Mutating a nanobody against a Planctomycetaceae SH3 domain-containing protein

The target, an SH3 domain-containing protein from a Planctomycetaceae bacterium: MNIESARATCWYLALTIAVWFLADSVVEAQLVGSTAKLAKTVLLRVENDVVGQLDADTVVTIARVQGNWLWVQNAEGKAGWVQLADIKLPDATTNAPPAVSQVSQQNGYLIGWMGSVHATTLHEHIRLLSDLQKAQPREVESVIQRARLVSLQTKQLRELLESSSESSDRSIAEAKNLQELVAILRLVEAESETLQTMVLFPSSESRSKFEDAMRKTSDQLQRLARQGRAAQPEGTSD

The starting nanobody, numbered sequentially along its chain: DVQLVESGGGLVQPGGSLRLSCAASESISDSLMMAWYRQGPGEQRELVAVIFESGTTDYADSVKGRFTISRDNAKNMVYLLMSNLRPEDTAVYYCNRGSNGPWGQGTQVTVSS

The predicted pose of the binder on its target:
Amino acid sequence: MNIESARATCWYLALTIAVWFLADSVVEAQLVGSTAKLAKTVLLRVENDVVGQLDADTVVTIARVQGNWLWVQNAEGKAGWVQLADIKLPDATTNAPPAVSQVSQQNGYLIGWMGSVHATTLHEHIRLLSDLQKAQPREVESVIQRARLVSLQTKQLRELLESSSESSDRSIAEAKNLQELVAILRLVEAESETLQTMVLFPSSESRSKFEDAMRKTSDQLQRLARQGRAAQPEGTSD
Amino acid sequence: DVQLVESGGGLVQPGGSLRLSCAASESISDSLMMAWYRQGPGEQRELVAVIFESGTTDYADSVKGRFTISRDNAKNMVYLLMSNLRPEDTAVYYCNRGSNGPWGQGTQVTVSS
């Protein structure tokens, strides 16, 4: 097995792992182990039985996620299942990525390759959320909350890659490749925004804007994949 | 917690204009979305306008072309410019980060002759 065959194998494995992880757990990756406030007064449930109530603005710790349900516990030890729609999501600044200095010291080719896998996965997650909304049109709040989590991850990745592209350790070619990926991530952010507006303000116009955003991102990801196959070894720092 | 305080409501005649303000206690420059909602007498609260961090905006059909949402991150302010107001725009208006709560006091807009 030569180096190029080993890279292709790693790419397939990394893409498969990333797709599985995001398909199964964007909510879990953002919320488990964190604290959040309830958006409204909710009934606590265990095995379909109501076991208590928590008031709006109660701070809870999220221990488990199962579909749209969260197992939560307050400071007094009251615990039970609540719905994802019933919590206030943390702001974009709550779950910061690794320190910029750690990212800027890593190999620019590896960072670009992993970023490209992540961008593809985030793009596909938006498509899955669109399909979910079509199948369950009354689940507006859950789709919006999930789209916001995708937006948060996309913004965090974009900021990491932008900082890495500005490192003095990057060649001109590496910086250009990272900036192209940053631009694609702005398109993924636009996909999430147009999905949210289509769900919030449904119309033929909002649907068309979402479909156009999806098409633009797909086209640019395809260009990046073709360009990257020819250029990624040149983008690697010596 | 970000505290959001609405102001600028009042009594206005049909066809008039009003500018609502939303003052945030913390920076909103990193907020992915800011939104205005309204709740008329005996009605459920409805989403009126959104503005994303990117500057992208969208509106409910009932206000499209008449209302403009904007944000000023330097002043930690979100605005709703309402023009050509109609009696059906009468409501308490609320701003928030596009979540379904918690809600502040809101600001009353009354459109009547």

All structures and effects on binding described here were computed, not measured.

The first candidate, D30N in CDR1, left predicted affinity about the same. D30 had formed a salt bridge with target K155 and rested against target T93, whereas the neutral asparagine held no lasting contact. That salt bridge apparently contributed little, as is common for ion pairs exposed to water. The starting nanobody remained the parent sequence.

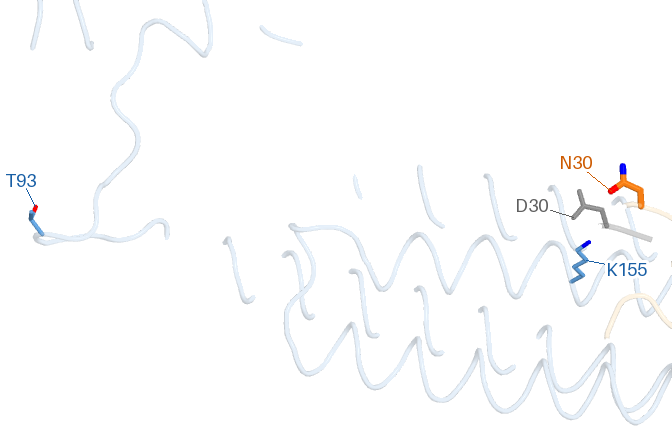
D30N near target T93 and K155, with the old side chain in gray, the new one in orange and target residues in blue. Only one of the repeated predictions is pictured each time, with dashes for its possible hydrogen bonds; some don't hold up in repeat predictions, and the text doesn't count them.

S54K, in CDR2, was predicted to destabilize the complex severely. The serine had hydrogen-bonded to E193 on a target helix, and with lysine the nanobody could not be placed reliably. A positive charge might seem a natural partner for glutamate, but the long side chain may not have fitted here. The mutation was dropped.

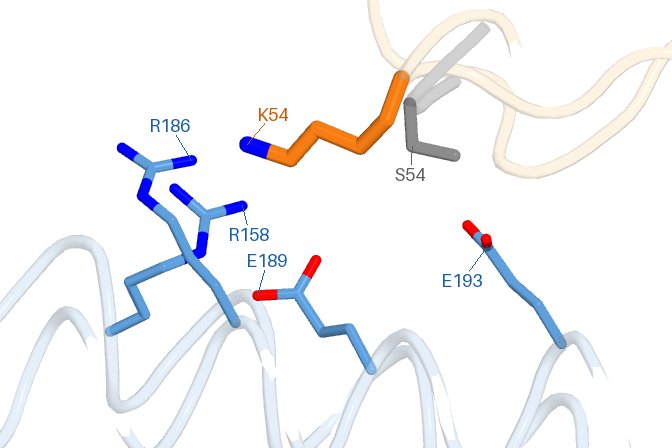
S54K laid onto the parent's pose, with target R158, R186, E189 and E193.

The next candidate, D58Q/N100W/P102W, was far inferior by the score. In the parent sequence, D58 in CDR2 lay against target T197 and F201, while in CDR3, N100 grazed target A39 and E141 and P102 met target K88. No dependable binding mode remained. All three replacements added bulk, so crowding was plausible, but no single one could be blamed and none was kept.

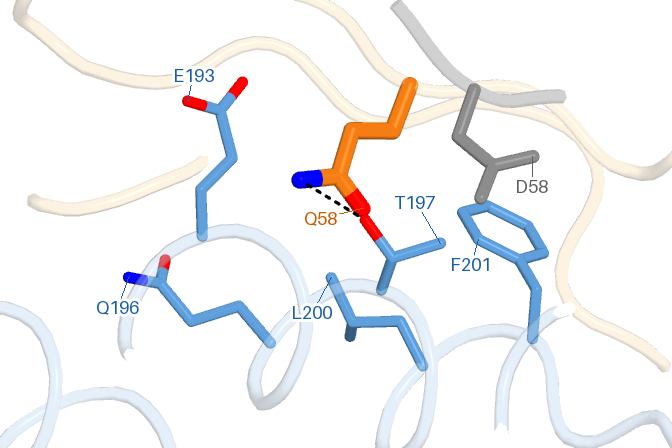
D58Q with target E193, Q196, T197, L200 and F201.

F52P, in CDR2, was expected to reduce affinity sharply. The phenylalanine had covered target E193, Q196 and T197, and the proline variant had no well-defined position on the target. Proline removes the broad aromatic face and restricts the backbone, either of which could have mattered. F52 stayed.

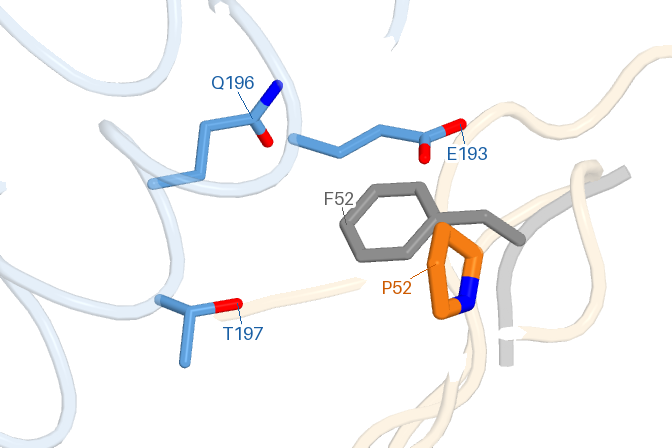
F52P with target E193, Q196 and T197.

D58G gave a large predicted gain. The aspartate had pressed against target T197 and F201, which glycine only brushed. Nearby, binder T56 settled against target E193, while binder F52 lost its contact with T197. A carboxylate beside a phenyl ring gives up water without finding a charged partner, so removing it probably relieved a penalty and may have let CDR2 sit more comfortably. This candidate became the parent sequence.

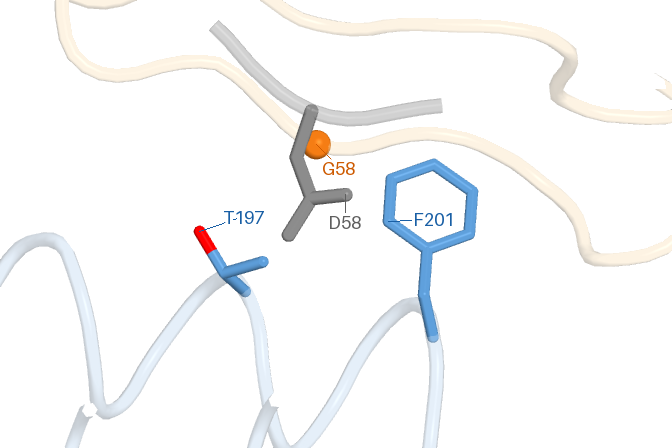
D58G with target T197 and F201.

Y59L, at the next position in CDR2, made no appreciable difference to predicted binding. Tyrosine and leucine each made only glancing contact with target F201, suggesting that the ring did little at the interface. Binder D30 also came close to the similarly charged target E159, without an evident net cost. The parent sequence was retained.

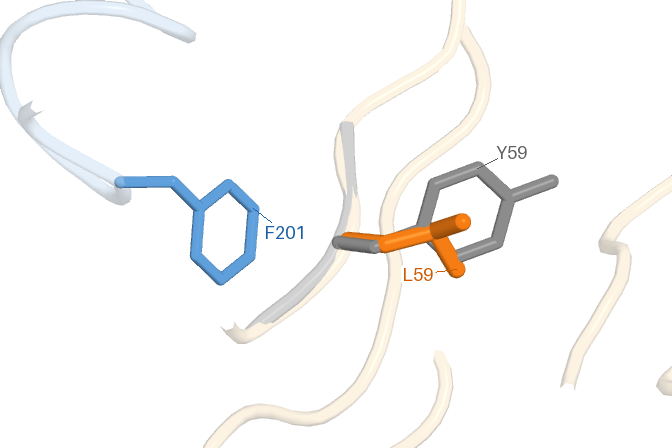
Y59L and target F201, with the old binder laid onto the new pose.

G98S, in CDR3, was neutral by the score. The glycine backbone had hydrogen-bonded to R148 on a target helix, but serine merely skimmed that residue, and the backbone of binder R97 lost its bond to R148 too. These bonds therefore seemed dispensable. The mutation was not carried forward.

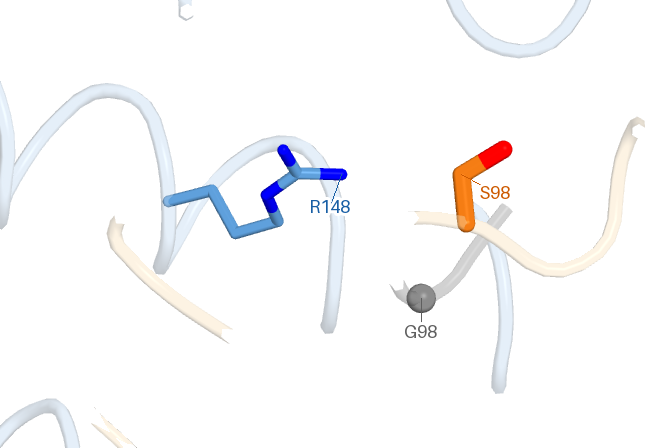
G98S and target R148, with the old binder laid onto the new pose.

With Y59Q, expected affinity was essentially unchanged. Glutamine stayed at the edge of target F201, as tyrosine had, although binder T56 no longer nestled against target E193. Position 59 had now tolerated both a hydrophobic and a polar replacement, as one would expect of a peripheral residue. The parent sequence kept its tyrosine.

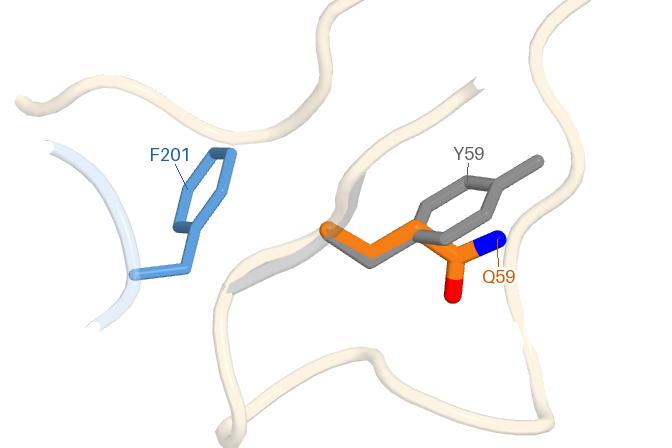
Y59Q and target F201, with the old binder laid onto the new pose.

G58Y was predicted to weaken binding greatly. Glycine had lain lightly over target T197 and F201, and with tyrosine no convincing complex emerged. An aromatic ring might have been expected to pair with F201, but the result suggested that there was no room for one. Together with D58G, it pointed to small size, beyond the absence of charge, as the requirement here. G58 was kept.

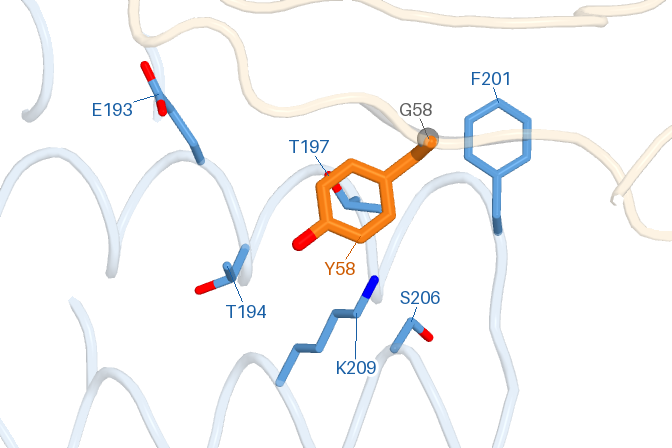
G58Y laid onto the parent's pose, with target E193, T194, T197, F201, S206 and K209.

G58T/Y59N/G98A produced a large predicted loss. T58 made fuller contact with target T197 and F201, and N59 remained marginal to F201. A98 only grazed target R148, and the backbone bonds to R148 from binder positions 97 and 98 disappeared. Binder N100 gained a hydrogen bond to the backbone of target A85, but binder T56 lost both its hydrogen bond and its close fit with target E193.

Since other replacements at 59 and 98 had been tolerated, the branched threonine was the likeliest cause, perhaps by wedging CDR2 away from the helix. It was not tested alone, however. The candidate was set aside.

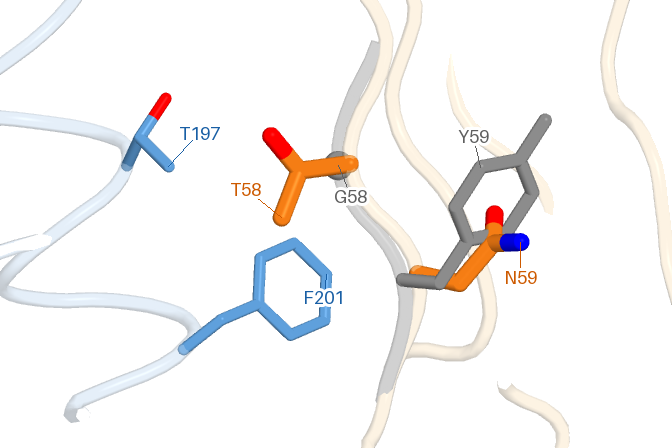
G58T and Y59N with target T197 and F201, the old binder laid onto the new pose.

M33N/F52H/Y59F was expected to reduce affinity. M33 in CDR1 had leaned on target R148, whereas asparagine only just reached R148 and Q196. H52 preserved the contacts with target E193 and Q196 and added a hydrogen bond to T197, while F59 still brushed target F201. The backbone of binder S54 gained a bond to E193, but binder T56 loosened against E193 and binder R97 lost its backbone bond to R148.

The new hydrogen bonds may not have compensated for making two hydrophobic side chains more polar, though the individual effects could not be separated. None of these mutations was adopted.

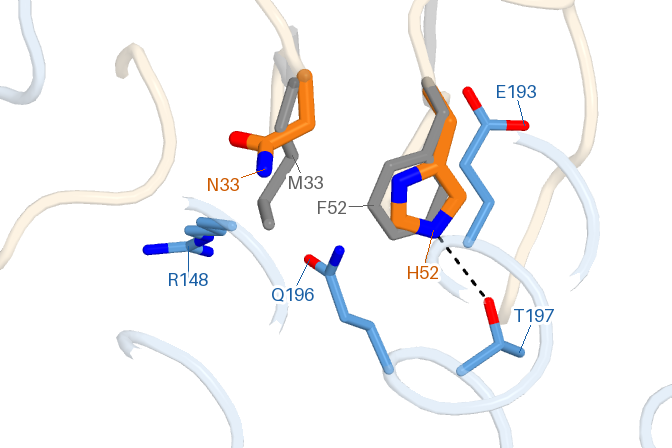
F52H and M33N with target R148, E193, Q196 and T197, the old binder laid onto the new pose.

M33F was predicted to destabilize the complex substantially. The phenylalanine lay against target L200 instead of R148, methionine's partner. Hydrophobic character alone was evidently insufficient, and a flexible, unbranched chain may fit this space better than a rigid ring. Methionine stayed.

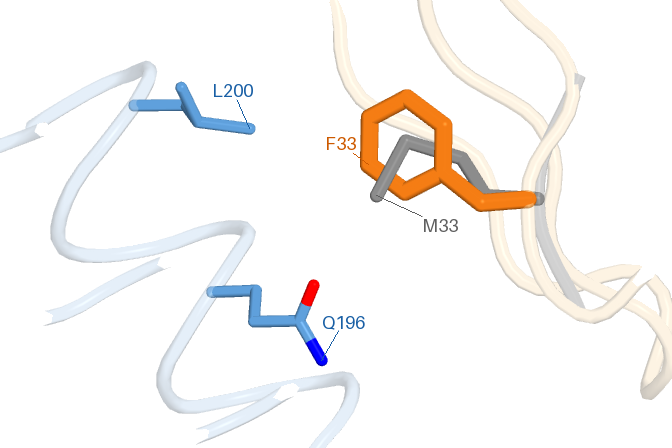
M33F with target Q196 and L200, the old binder laid onto the new pose.

F52N was far inferior to the parent sequence by the score. F52 had rested on target E193 and Q196, and the asparagine variant found no reliable placement. Although those target residues have polar tips, their carbon stems offer a surface that a ring can cover and a short amide probably cannot. The mutation was discarded.

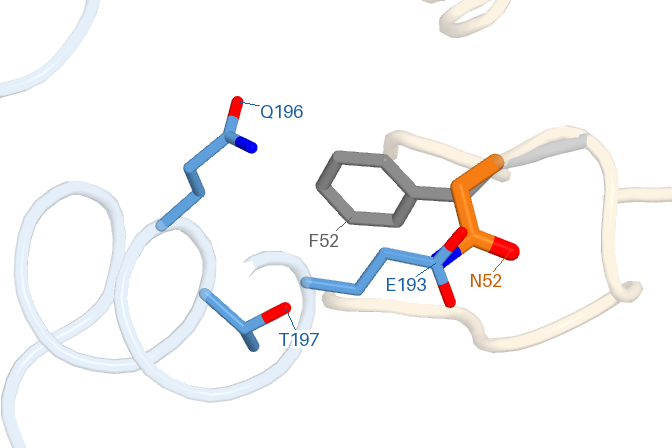
F52N laid onto the parent's pose, with target E193, Q196 and T197.

S54G was predicted to strengthen binding. Where serine had hydrogen-bonded to target E193, glycine made the bond through its backbone. Having no side chain may have helped the CDR2 turn approach the glutamate, an interpretation that also fitted the predicted loss with lysine. The parent sequence now carried S54G/D58G.

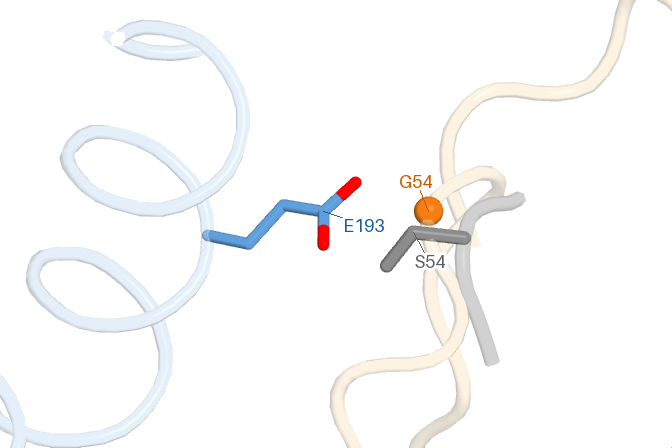
S54G with target E193.

D30N/S31I/S99R was expected to enhance affinity. Position 30 gave up its salt bridge with target K155, and N30 instead lay against the target loop at A92 and T93, making a backbone-to-backbone hydrogen bond with A92. Neither serine had held a persistent contact. Now I31 in CDR1 rested on target D91, and R99 in CDR3 lay along E141 on a target helix and formed a salt bridge with it. Binder L32 lost contact with target S151.

D30N alone had been neutral in the starting nanobody, which hinted that I31, R99 or the combination was responsible. All three mutations entered the parent sequence.

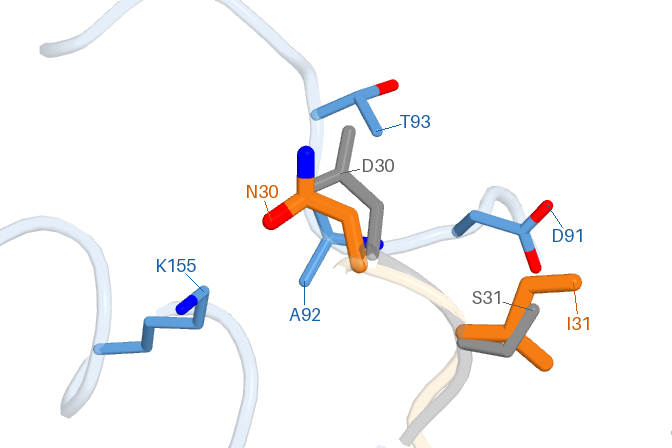
D30N and S31I with target D91, A92, T93 and K155, the old binder laid onto the new pose.

F52N, tried in this new background, again gave a large predicted loss. With the ring removed from target E193 and Q196, the nanobody once more lacked a trustworthy position. The added CDR1 and CDR3 contacts apparently could not stand in for it, and F52 was retained.

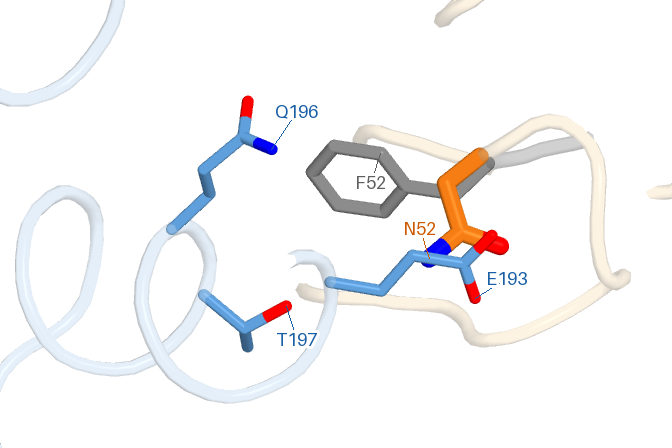
F52N laid onto the updated parent's pose, with target E193, Q196 and T197.

N30G left predicted binding about level. Glycine lost the snug contact with target A92 and T93 but kept the backbone hydrogen bond to A92, and binder E53 was no longer close to the similarly charged target E189. The backbone seemed to matter more here than the side chain. The parent sequence was left unchanged.

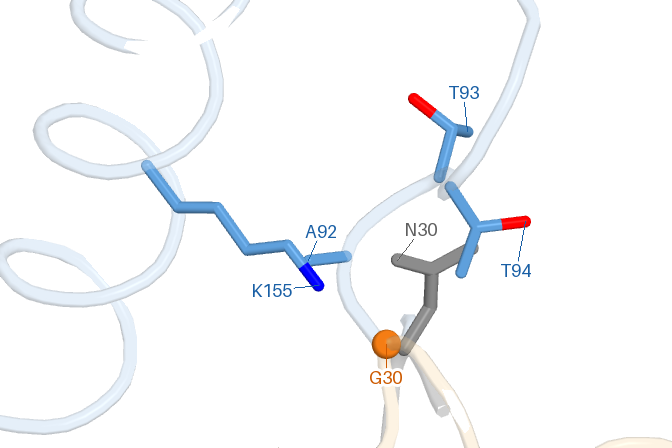
N30G with target A92, T93, T94 and K155.

The best design overall carried D30N/S31I/S54G/D58G/S99R. It was far superior to the starting nanobody by the score, and its interface was predicted with confidence.

Its sequence: DVQLVESGGGLVQPGGSLRLSCAASESISNILMMAWYRQGPGEQRELVAVIFEGGTTGYADSVKGRFTISRDNAKNMVYLLMSNLRPEDTAVYYCNRGRNGPWGQGTQVTVSS

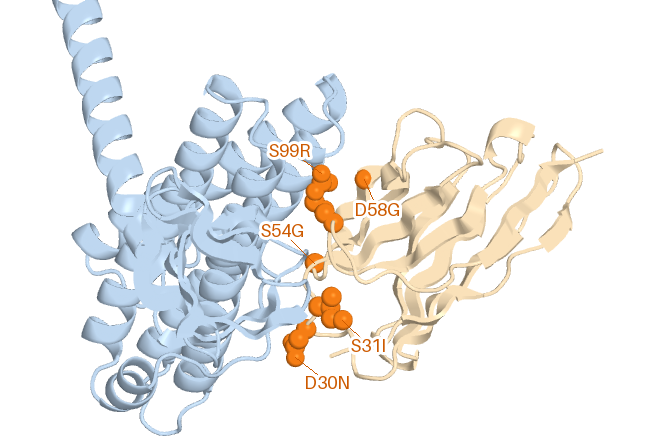
The final complex, with the target in pale blue, the binder in pale orange and side chains that differ from the start as orange spheres.

The predictions favored a close fit of CDR2 against the target surface from E193 to F201. That meant phenylalanine at binder position 52 to cover E193 and Q196, glycine at 54 to offer its backbone to E193, and glycine at 58 to leave room near T197 and F201. Binder T56 also hydrogen-bonded to E193, binder L47, V50 and A60 provided nonpolar contacts around target F201, and binder E53 paired with target K155, although these positions were never varied.

Elsewhere, the favored design set binder N30, I31 and L32 against the target's D91 to T93 loop and matched target D91 and E141 with binder R97 and R99. I31 and R99 were supported only as part of a combination, while positions 30, 59 and 98 tolerated the single mutations tried. Methionine was preferred at 33, even though it was not among the final design's main contacts. The predictions argued against a ring at 33, proline or asparagine at 52, lysine at 54, and charge or bulk at 58.